The binder covers a surface of inosose isomerase, a bacterial enzyme, where two short stretches of strand lie between helices. The exposed strand backbones can pair with strands from a partner. The helices around them offer greasy patches, a few charged side chains and two large aromatic rings. No binding was measured here: every structure and every effect on binding described below was computed.

Target sequence: MSTARGGFFPAKTAQGRRQAIDDTRRAVDEAAAIGAPLVVLVCGADPGQPLVESRRQIEDAISELLPHAQANGVTLAVEPLHPMYANDRSAINTLKQANDLCDRLAHPSLAVAVDVYHLWWDPDLREQILRCGRSGYLSAFHVCDWRTPTVDFLNDRGLMGEGCIPIREIRSWVEEAGFGGFIEVEIFSTRLWQMDQDQYLQKIKDAYLRHV

Starting binder sequence: MVVYKLTFQKNGRVALTVHVSAEEARETLAEYLEAGLKRSDIQITPVLDAFPPPGFGIDPKILKRFLAEDED

This is the structural model for those sequences.
């Protein structure tokens, strides 16, 4: 069975929506087999239909998947993506939307992953981080930076401090929210990935100490 | 599409993350374990994304040395 549609839930046809759900069930089975307790969902988008329809389809798909995820000891974590991706990668674009989804579904196997790259623009971010933590949804916290200027929104992310994200301030909200997990340094950068790896890791350490 | 995120704990609060394709994940994990990293220190997280970034790995010896370093 294919996993090609896994985690990409919106589609105009019922067959496409069914395939996405089935592929995600298979991905959950594989996660359980390798002992992965968490699966991250980007959720998907479909520019050929209204965003409200895509969001409803995402909610319906996750609702159907949650009993299977729970039975396998797997948590599904929604990662809201920056609104620039609303057309083609995810129709879940704010932390408020992810928190609202968790509230409506009220299921212990549903959680939220927070990445500063996707959310730093949001004036409601502090309030929604505190809500996320108080509600028990906050499962992951990722840091990097948004270079100014950037030449590629996916693959030119920066070391912490190279850009405009107020990372230390956002971390302070995550701490206030009671998050006790790891601060994950996750930097998608073809530029940095071509560096000598000893130097790259040292730069990550220095950037973390100075700016996180 | 599935990309596997491998997350390595540096100390009590920070972790480093690399991404590998589903095809490469088992081999890459085996390389890290053979280099002496403990399975319990590696978190594996599948990420379901239609347009994942390219995979990126770190040399196992370099990563092991980095994770073992103390602060000056």
């Amino acid at each position: 069975m294919s996993t090609a549609r896994g985690g990409f839930f919106p589609a105009k046809t019922a067959q496409g929506r069914r395939q996405a759900i089935d592929d995600t069930r298979r991905a959950v089975d594989e996660a359980a087999a390798i002992g992965a307790p968490l699966v991250v969902l980007v959720c998907g988008a479909d520019p050929g239909q209204p965003l409200v329809e895509s969001r409803r389809q995402i909610e319906d798909a996750i609702s159907e998947l949650l009993p299977h995820a729970q039975a396998n000891g797997v948590t599904l974590a929604v990662e809201p993506l920056h609104p620039m991706y609303a057309n083609d990668r995810s129709a879940i674009n704010t932390l408020k939307q992810a928190n609202d989804l968790c509230d409506r579904l009220a299921h212990p196997s549903l959680a939220v992953a927070v990445d500063v790259y996707h959310l730093w623009w949001d004036p409601d971010l502090r309030e929604q981080i505190l809500r996320c933590g108080r509600s028990g949804y906050l499962s992951a916290f990722h840091v990097c930076d948004w270079r100014t200027p950037t030449v590629d929104f996916l693959n030119d992310r920066g070391l912490m401090g190279e850009g405009c994200i107020p990372i230390r301030e956002i971390r302070s909200w995550v701490e206030e929210a009671g998050f006790g997990g790891f601060i994950e340094v996750e930097i998608f950068s073809t530029r940095l990935w071509q560096m000598d790896q000893d130097q790259y890791l040292q730069k990550i350490k220095d950037a973390y100490l100075r700016h996180v | 599409m599935v990309v596997y995120k491998l997350t390595f704990q540096k100390n009590g609060r920070v972790a480093l993350t690399v991404h590998v394709s589903a095809e490469e994940a088992r081999e890459t994990l085996a390389e890290y374990l053979e280099a002496g990293l403990k399975r319990s220190d590696i978190q594996i997280t599948p990420v379901l994304d239609a347009f994942p970034p390219p995979g990126f790995g770190i040399d196992p010896k370099i990563l092991k040395r980095f994770l073992a370093e103390d602060e000056d």

Two of the binder's strands paired with the target. The strand around A15 ran along the target's I183 and V185, and the strand around L48 ran along V40 and V42. The binder's first strand placed Y4 on the target's I34 and K5 beside E184. A loop carried F56 to the target's W193 and Y200, and a final helix set I62, R65 and F66 against the target helix that holds D198, L201 and K205. This design was the first template, and each step changed two residues of the template current at the time.

## Step 1: A15K + F56Y

The first substitution, A15K, replaced a small strand residue that packed on the target's F182 and paired through its backbone with I183 and V185. The second, F56Y, altered the loop ring resting on W193 and Y200. After A15K + F56Y, the binder was predicted to bind more loosely, so the template stayed as it was. K15 kept the backbone pairing and also touched E184, while Y56 gained an H-bond to Q197. Elsewhere, the binder's R13 lost its salt bridge with E175. One possible reason is that the long, charged lysine sat poorly against the greasy F182, though the pair was not separated.

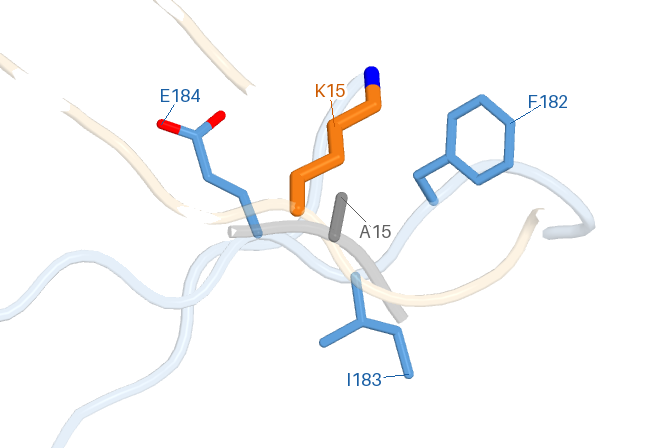
Close-up of A15K, with the old side chain in gray, the new one in orange, and the target's F182, I183 and E184 in blue. These views use one predicted model apiece and draw its polar contacts as dashes; the discussion ignores those that don't recur across predictions.

## Step 2: Y4A + F66Y

Y4 lay on the target's I34, and F66, on the last helix, packed against L201 and K205. The binder bearing Y4A + F66Y was predicted to engage the target far less tightly than the template did, and it was set aside. A4 made no steady contact with the target. Y66 held on to L201 and added an H-bond to Q202, but no longer packed on K205. The whole binder also shifted in its modelled position. Alanine is probably too small to replace tyrosine's contact with I34, although this step alone cannot assign the loss to either substitution.

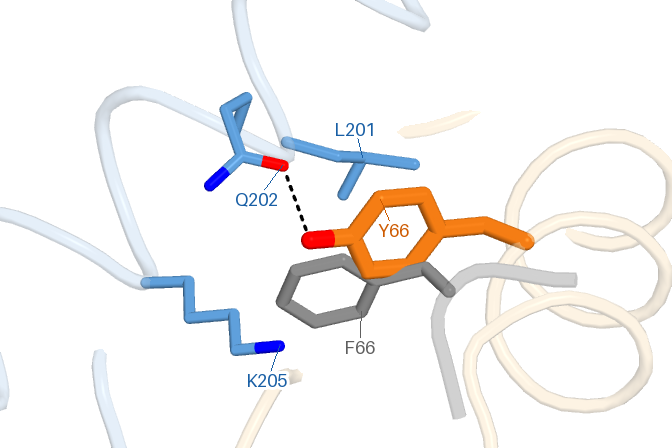
Close-up of F66Y with the target's L201, Q202 and K205.

## Step 3: I62L + L63I

These substitutions exchanged the shapes of two neighboring greasy residues on the last helix. I62 packed on the target's Q197 and D198, while L63 only grazed L201. When I62L + L63I went into the binder, predicted affinity for the target fell, and the template was kept. L62 touched the same two residues as before, and I63 lost its slight contact with L201. These small differences do not really explain the drop.

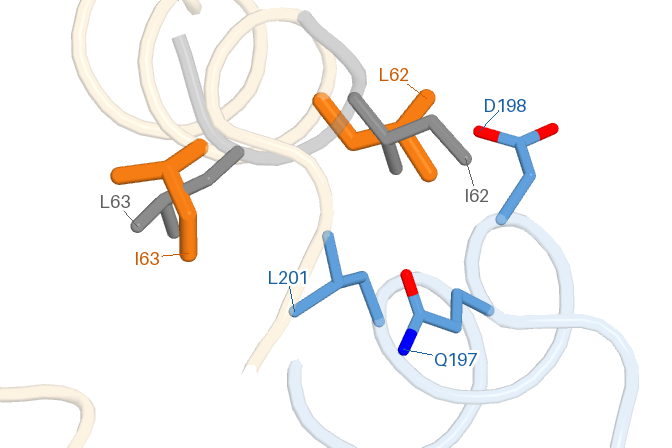
Close-up of I62L and L63I with the target's Q197, D198 and L201.

## Step 4: I62M + R65Q

I62 was changed again, this time along with R65, which formed a salt bridge with the target's D198. After I62M + R65Q, the binder was expected to bind more loosely, and the template did not change. M62 still packed on Q197 but not on D198, and Q65 had no steady contact. R13 also lost its salt bridge with E175. A likely contributor is that neutral glutamine cannot replace arginine's charge opposite D198, but the share due to I62M is unknown.

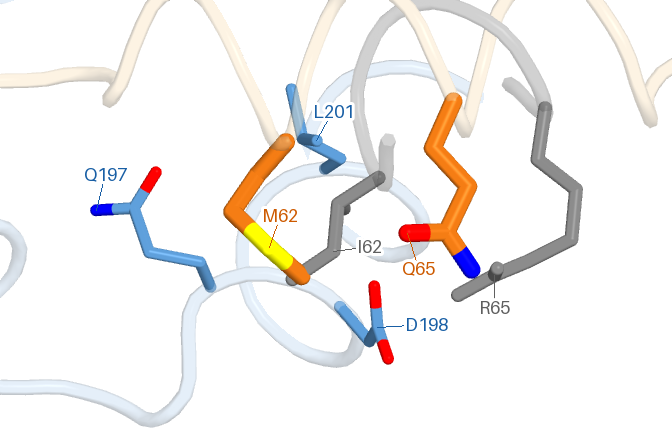
Close-up of I62M and R65Q with the target's Q197, D198 and L201.

## Step 5: H19Y + P54S

H19, at the end of the second strand, made an H-bond to the target's E186 and packed on E186 and F188. P54, in the long loop, just brushed N155 and W193. The binder bearing H19Y + P54S was predicted to engage the target less tightly than the template did, so neither substitution was kept. Y19 reproduced all of histidine's contacts, whereas S54 touched nothing steadily. The binder shifted, and R13 lost its salt bridge with E175. Small, polar serine perhaps suited the neighborhood of W193 less well than proline, but the evidence is thin.

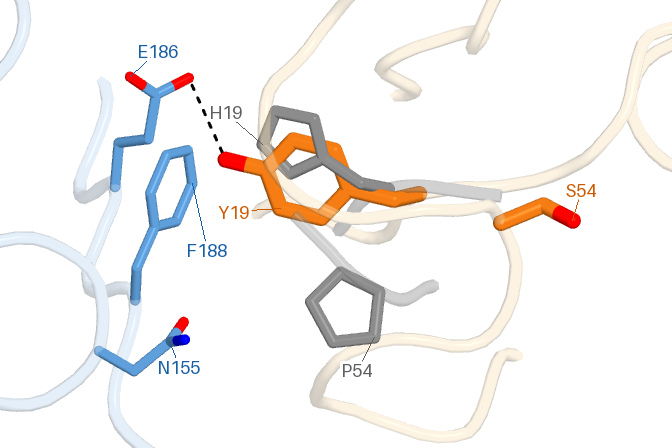
Close-up of H19Y and P54S with the target's N155, E186 and F188.

## Step 6: N11F + L48P

N11 sat in a loop and barely met the target's F182. L48 was far more embedded: it packed on G6, G7, A27, V39 and L41, and its backbone paired with V40 and V42. When N11F + L48P went into the binder, predicted affinity for the target fell sharply, and the template stayed. F11 now packed on K205. P48 touched F8, V40 and V42 but had lost the backbone pairing. Proline has no backbone N–H, which probably made it a poor fit at this paired position.

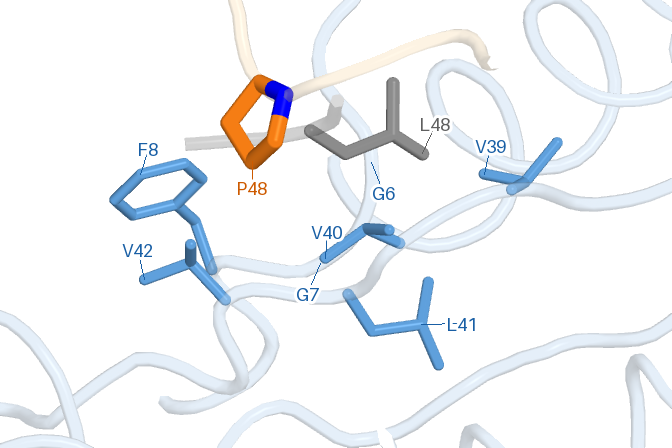
Close-up of L48P with the target's G6, G7, F8, V39, V40, L41 and V42.

## Step 7: T7S + F66R

T7 packed on the target's E184, and F66 on L201 and K205. After T7S + F66R, the binder was predicted to bind about as before, and the template was retained. S7 kept its contact with E184 and added an H-bond. R66 formed a salt bridge with D198 and an H-bond to Q202 while still packing on L201, but its positive charge also lay close to K205. That repulsion may have offset the new attractions.

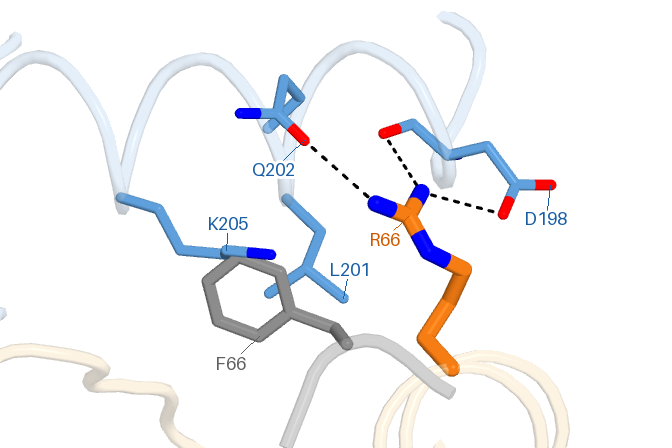
Close-up of F66R with the target's D198, L201, Q202 and K205.

## Step 8: V2H + R39G

V2, near the start of the chain, lightly touched the target's T3 and A27. R39, in a loop, made an H-bond to the backbone of I34. The binder bearing V2H + R39G was predicted to engage the target far less tightly than the template did, and it was dropped. H2 only skimmed G6 and D23, and G39 made slight contacts from I34 to P37. The modelled position shifted as well. Glycine has no side chain with which to replace arginine's H-bond, which may be part of the reason; the effect of V2H remains unresolved.

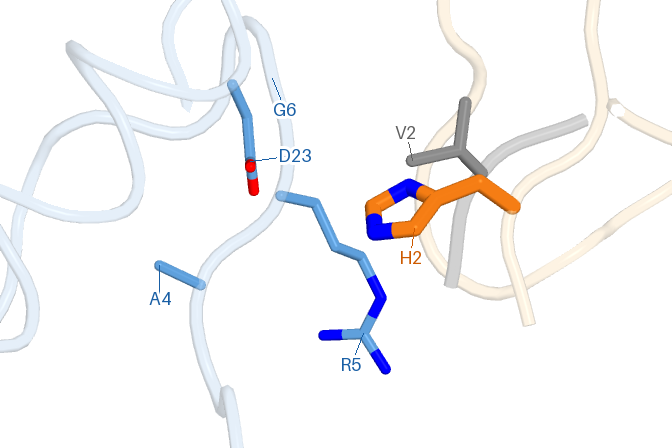
Close-up of V2H, with the old binder laid onto the new pose, and the target's A4, R5, G6 and D23.

## Step 9: A50N + G57T

Both substitutions fell in the long loop. A50 packed on the target's F8, and G57 made an H-bond to Q197 through its own backbone. When A50N + G57T went into the binder, predicted affinity for the target rose, and this design became the new template. N50 still packed on F8 and added an H-bond to the backbone of G7, while T57 kept its backbone H-bond to Q197. Asparagine's polar side chain likely helped by meeting exposed target backbone, though G57T may have contributed too.

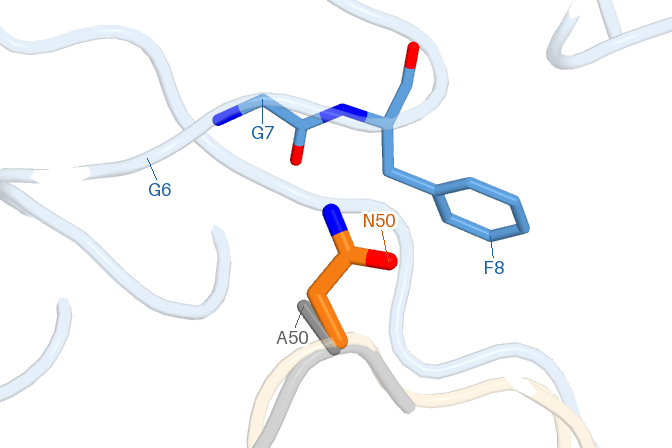
Close-up of A50N with the target's G6, G7 and F8.

## Step 10: Q43R + F56W

Q43, on the third strand, barely reached the target's F182 and E184. F56 still packed on W193 and Y200. After Q43R + F56W, the binder was predicted to bind more tightly, and both substitutions were carried forward in the new template. R43 made only a faint contact with E184. W56 kept both aromatic neighbors and gained an H-bond to the backbone of W193. Tryptophan's large ring, which can also form an H-bond, plausibly suited this aromatic patch, although the two substitutions were not tested apart.

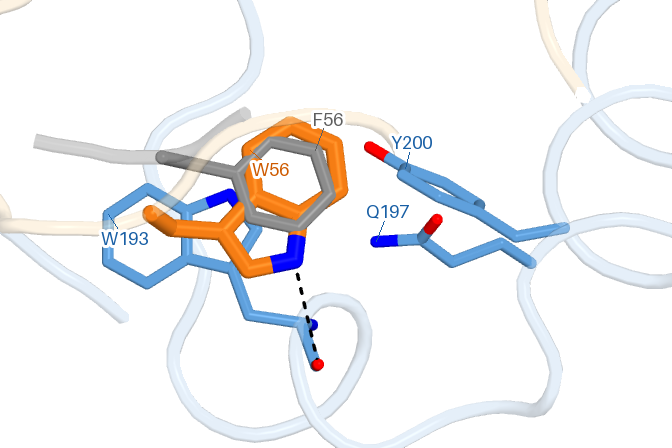
Close-up of F56W with the target's W193, Q197 and Y200.

## Step 11: L48I + F66Y

In the current template, L48 packed on the target's A27, V39 and L41 and paired with V40 and V42. F66 rested on L201 and K205. The binder bearing L48I + F66Y was predicted to engage the target less tightly than the template did, so the template remained. I48 kept all of leucine's contacts and added F8 and T24. Y66 kept L201 but lost K205. The contacts give no clear account of the decline.

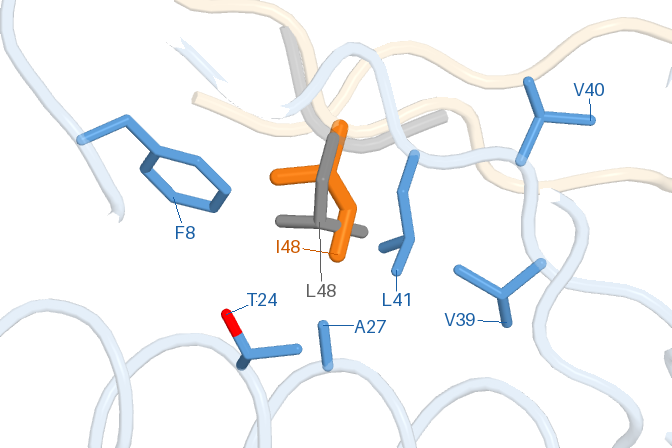
Close-up of L48I with the target's F8, T24, A27, V39, V40 and L41.

## Step 12: T7S + F66Y

T7 packed on the target's E184, and F66 on L201 and K205. When T7S + F66Y went into the binder, predicted affinity for the target held roughly steady, and the template was not replaced. S7 made an H-bond to E184, and Y66 kept both of phenylalanine's contacts. Tyrosine retains the aromatic ring, which probably explains why it was tolerated. This makes F66Y a less likely source of the large predicted loss in step 2.

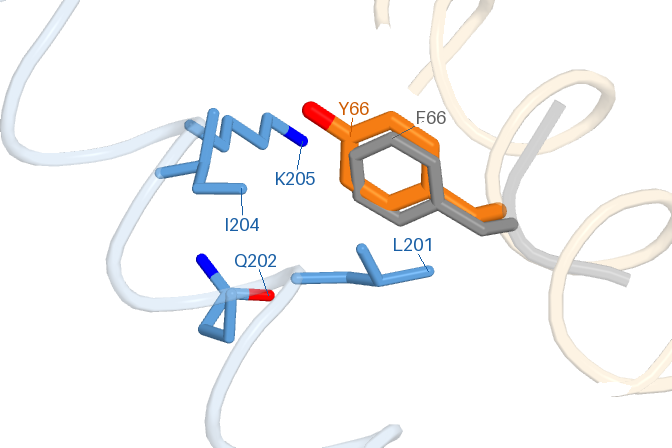
Close-up of F66Y with the target's L201, Q202, I204 and K205.

## Step 13: M1L + D70F

M1 had no steady contact in this template, while D70, near the end of the last helix, formed a salt bridge with the target's K205. After M1L + D70F, the binder was expected to bind about as before, and the template stayed. L1 also lacked a steady contact. F70 packed on K205 in place of the salt bridge. Contact with lysine's long carbon chain may have made up for the lost charge pairing.

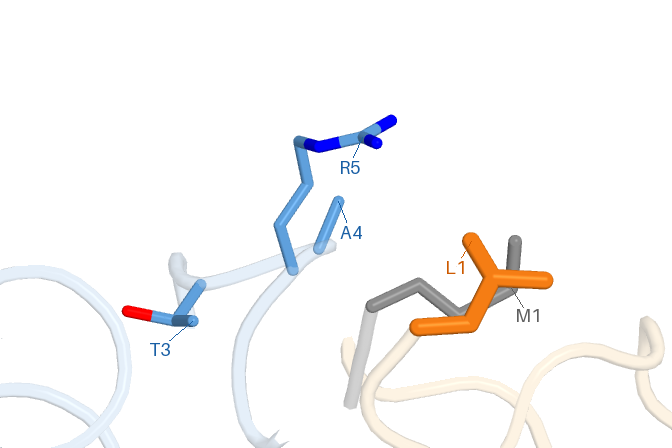
Close-up of M1L with the target's T3, A4 and R5.

## Step 14: F51L + E69A

F51, in the loop, packed on the target's L154. E69, on the last helix, formed a salt bridge with K205. The binder bearing F51L + E69A was predicted to engage the target about as tightly as the template did, and it was not adopted. L51 still packed on L154 and also reached R89, while A69 made no steady contact. Leucine is greasy like phenylalanine, which likely let it preserve the contact with L154.

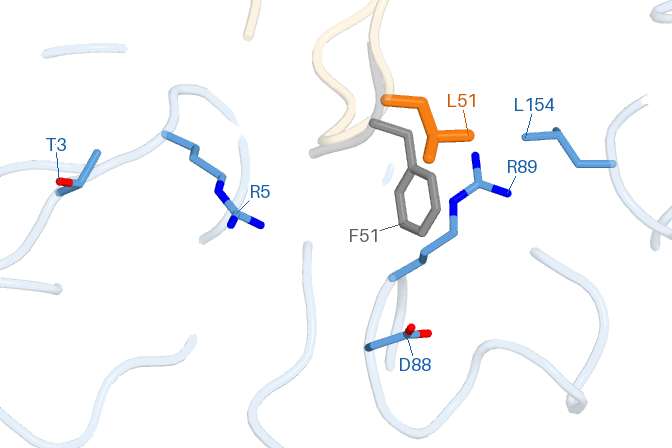
Close-up of F51L with the target's T3, R5, D88, R89 and L154.

## Step 15: Y4A + R39Y

Y4 packed on the target's I34, which R39 only grazed in this template. When Y4A + R39Y went into the binder, predicted affinity for the target fell sharply, and the template was kept. A4 again had no steady contact, and Y39 touched I34 as lightly as arginine had. The binder's L16 also lost its packing on I204. The loss of tyrosine's bulk at position 4 is the likelier cause, since Y4A had accompanied a similarly large predicted drop with a different partner.

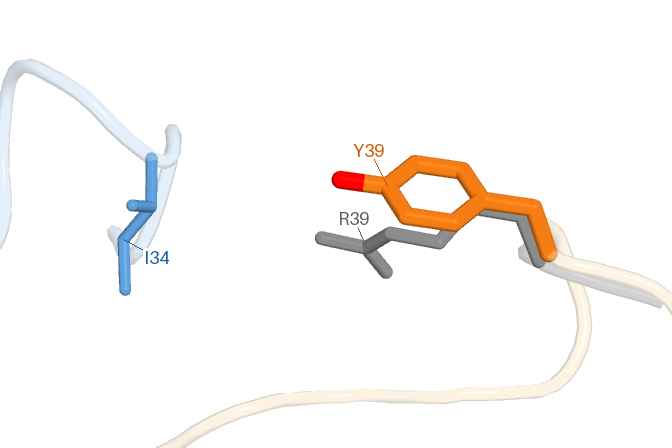
Close-up of R39Y with the target's I34.

## Step 16: V2A + V14I

V2 had no steady contact in the template, and V14, on the second strand, packed on the target's Y208. After V2A + V14I, the binder was predicted to bind about as before, and the template was unchanged. A2 still touched nothing steadily, while I14 packed on V185 as well as Y208. Isoleucine is only slightly larger than valine and just as greasy, so a small effect is unsurprising.

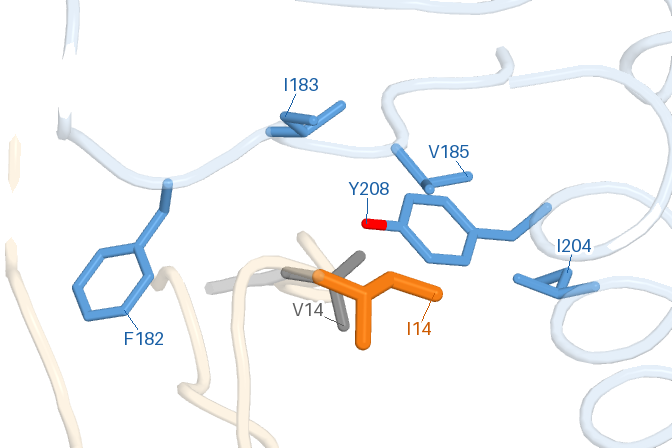
Close-up of V14I with the target's F182, I183, V185, I204 and Y208.

## What this target wants from a binder

The best design by prediction was the template set in step 10, which carried A50N, G57T, Q43R and F56W.

Final binder sequence: MVVYKLTFQKNGRVALTVHVSAEEARETLAEYLEAGLKRSDIRITPVLDNFPPPGWTIDPKILKRFLAEDED

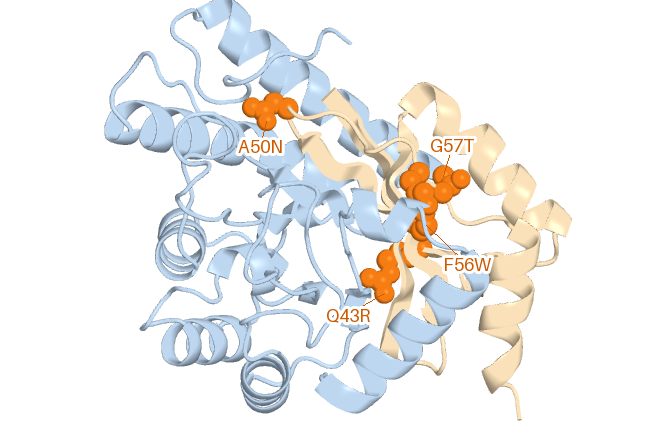
The whole final complex, with the target in pale blue, the binder in pale orange, and the side chains that differ from the start as orange spheres.

The predictions favor keeping the two paired strands intact. Position 48 calls for a greasy residue that leaves the backbone free to pair with the target's V40 and V42. Leucine served best; proline came with a large predicted loss and isoleucine with a smaller one, each alongside another substitution. At position 15, small alanine looks safer than lysine, though that test was also paired.

Position 4 appears to need a large side chain against I34, because alanine accompanied a severe predicted loss twice. In the loop, a broad aromatic residue at 56 suits W193 and Y200, and tryptophan was part of a predicted gain. A polar residue at 50 can reach target backbone: asparagine met G7 when introduced and D88 in the final model.

On the last helix, positive charge at 65 probably suits D198, and isoleucine at 62 seems worth keeping, though neither position was tested alone. Position 66 is more forgiving, as tyrosine and arginine each appeared in designs predicted to bind about as well as their templates. Conservative changes at 7 and 14 also seemed tolerable, as did the tested changes at 51, 69 and 70. Glycine at 39 is best avoided, though its part in the predicted loss was never isolated.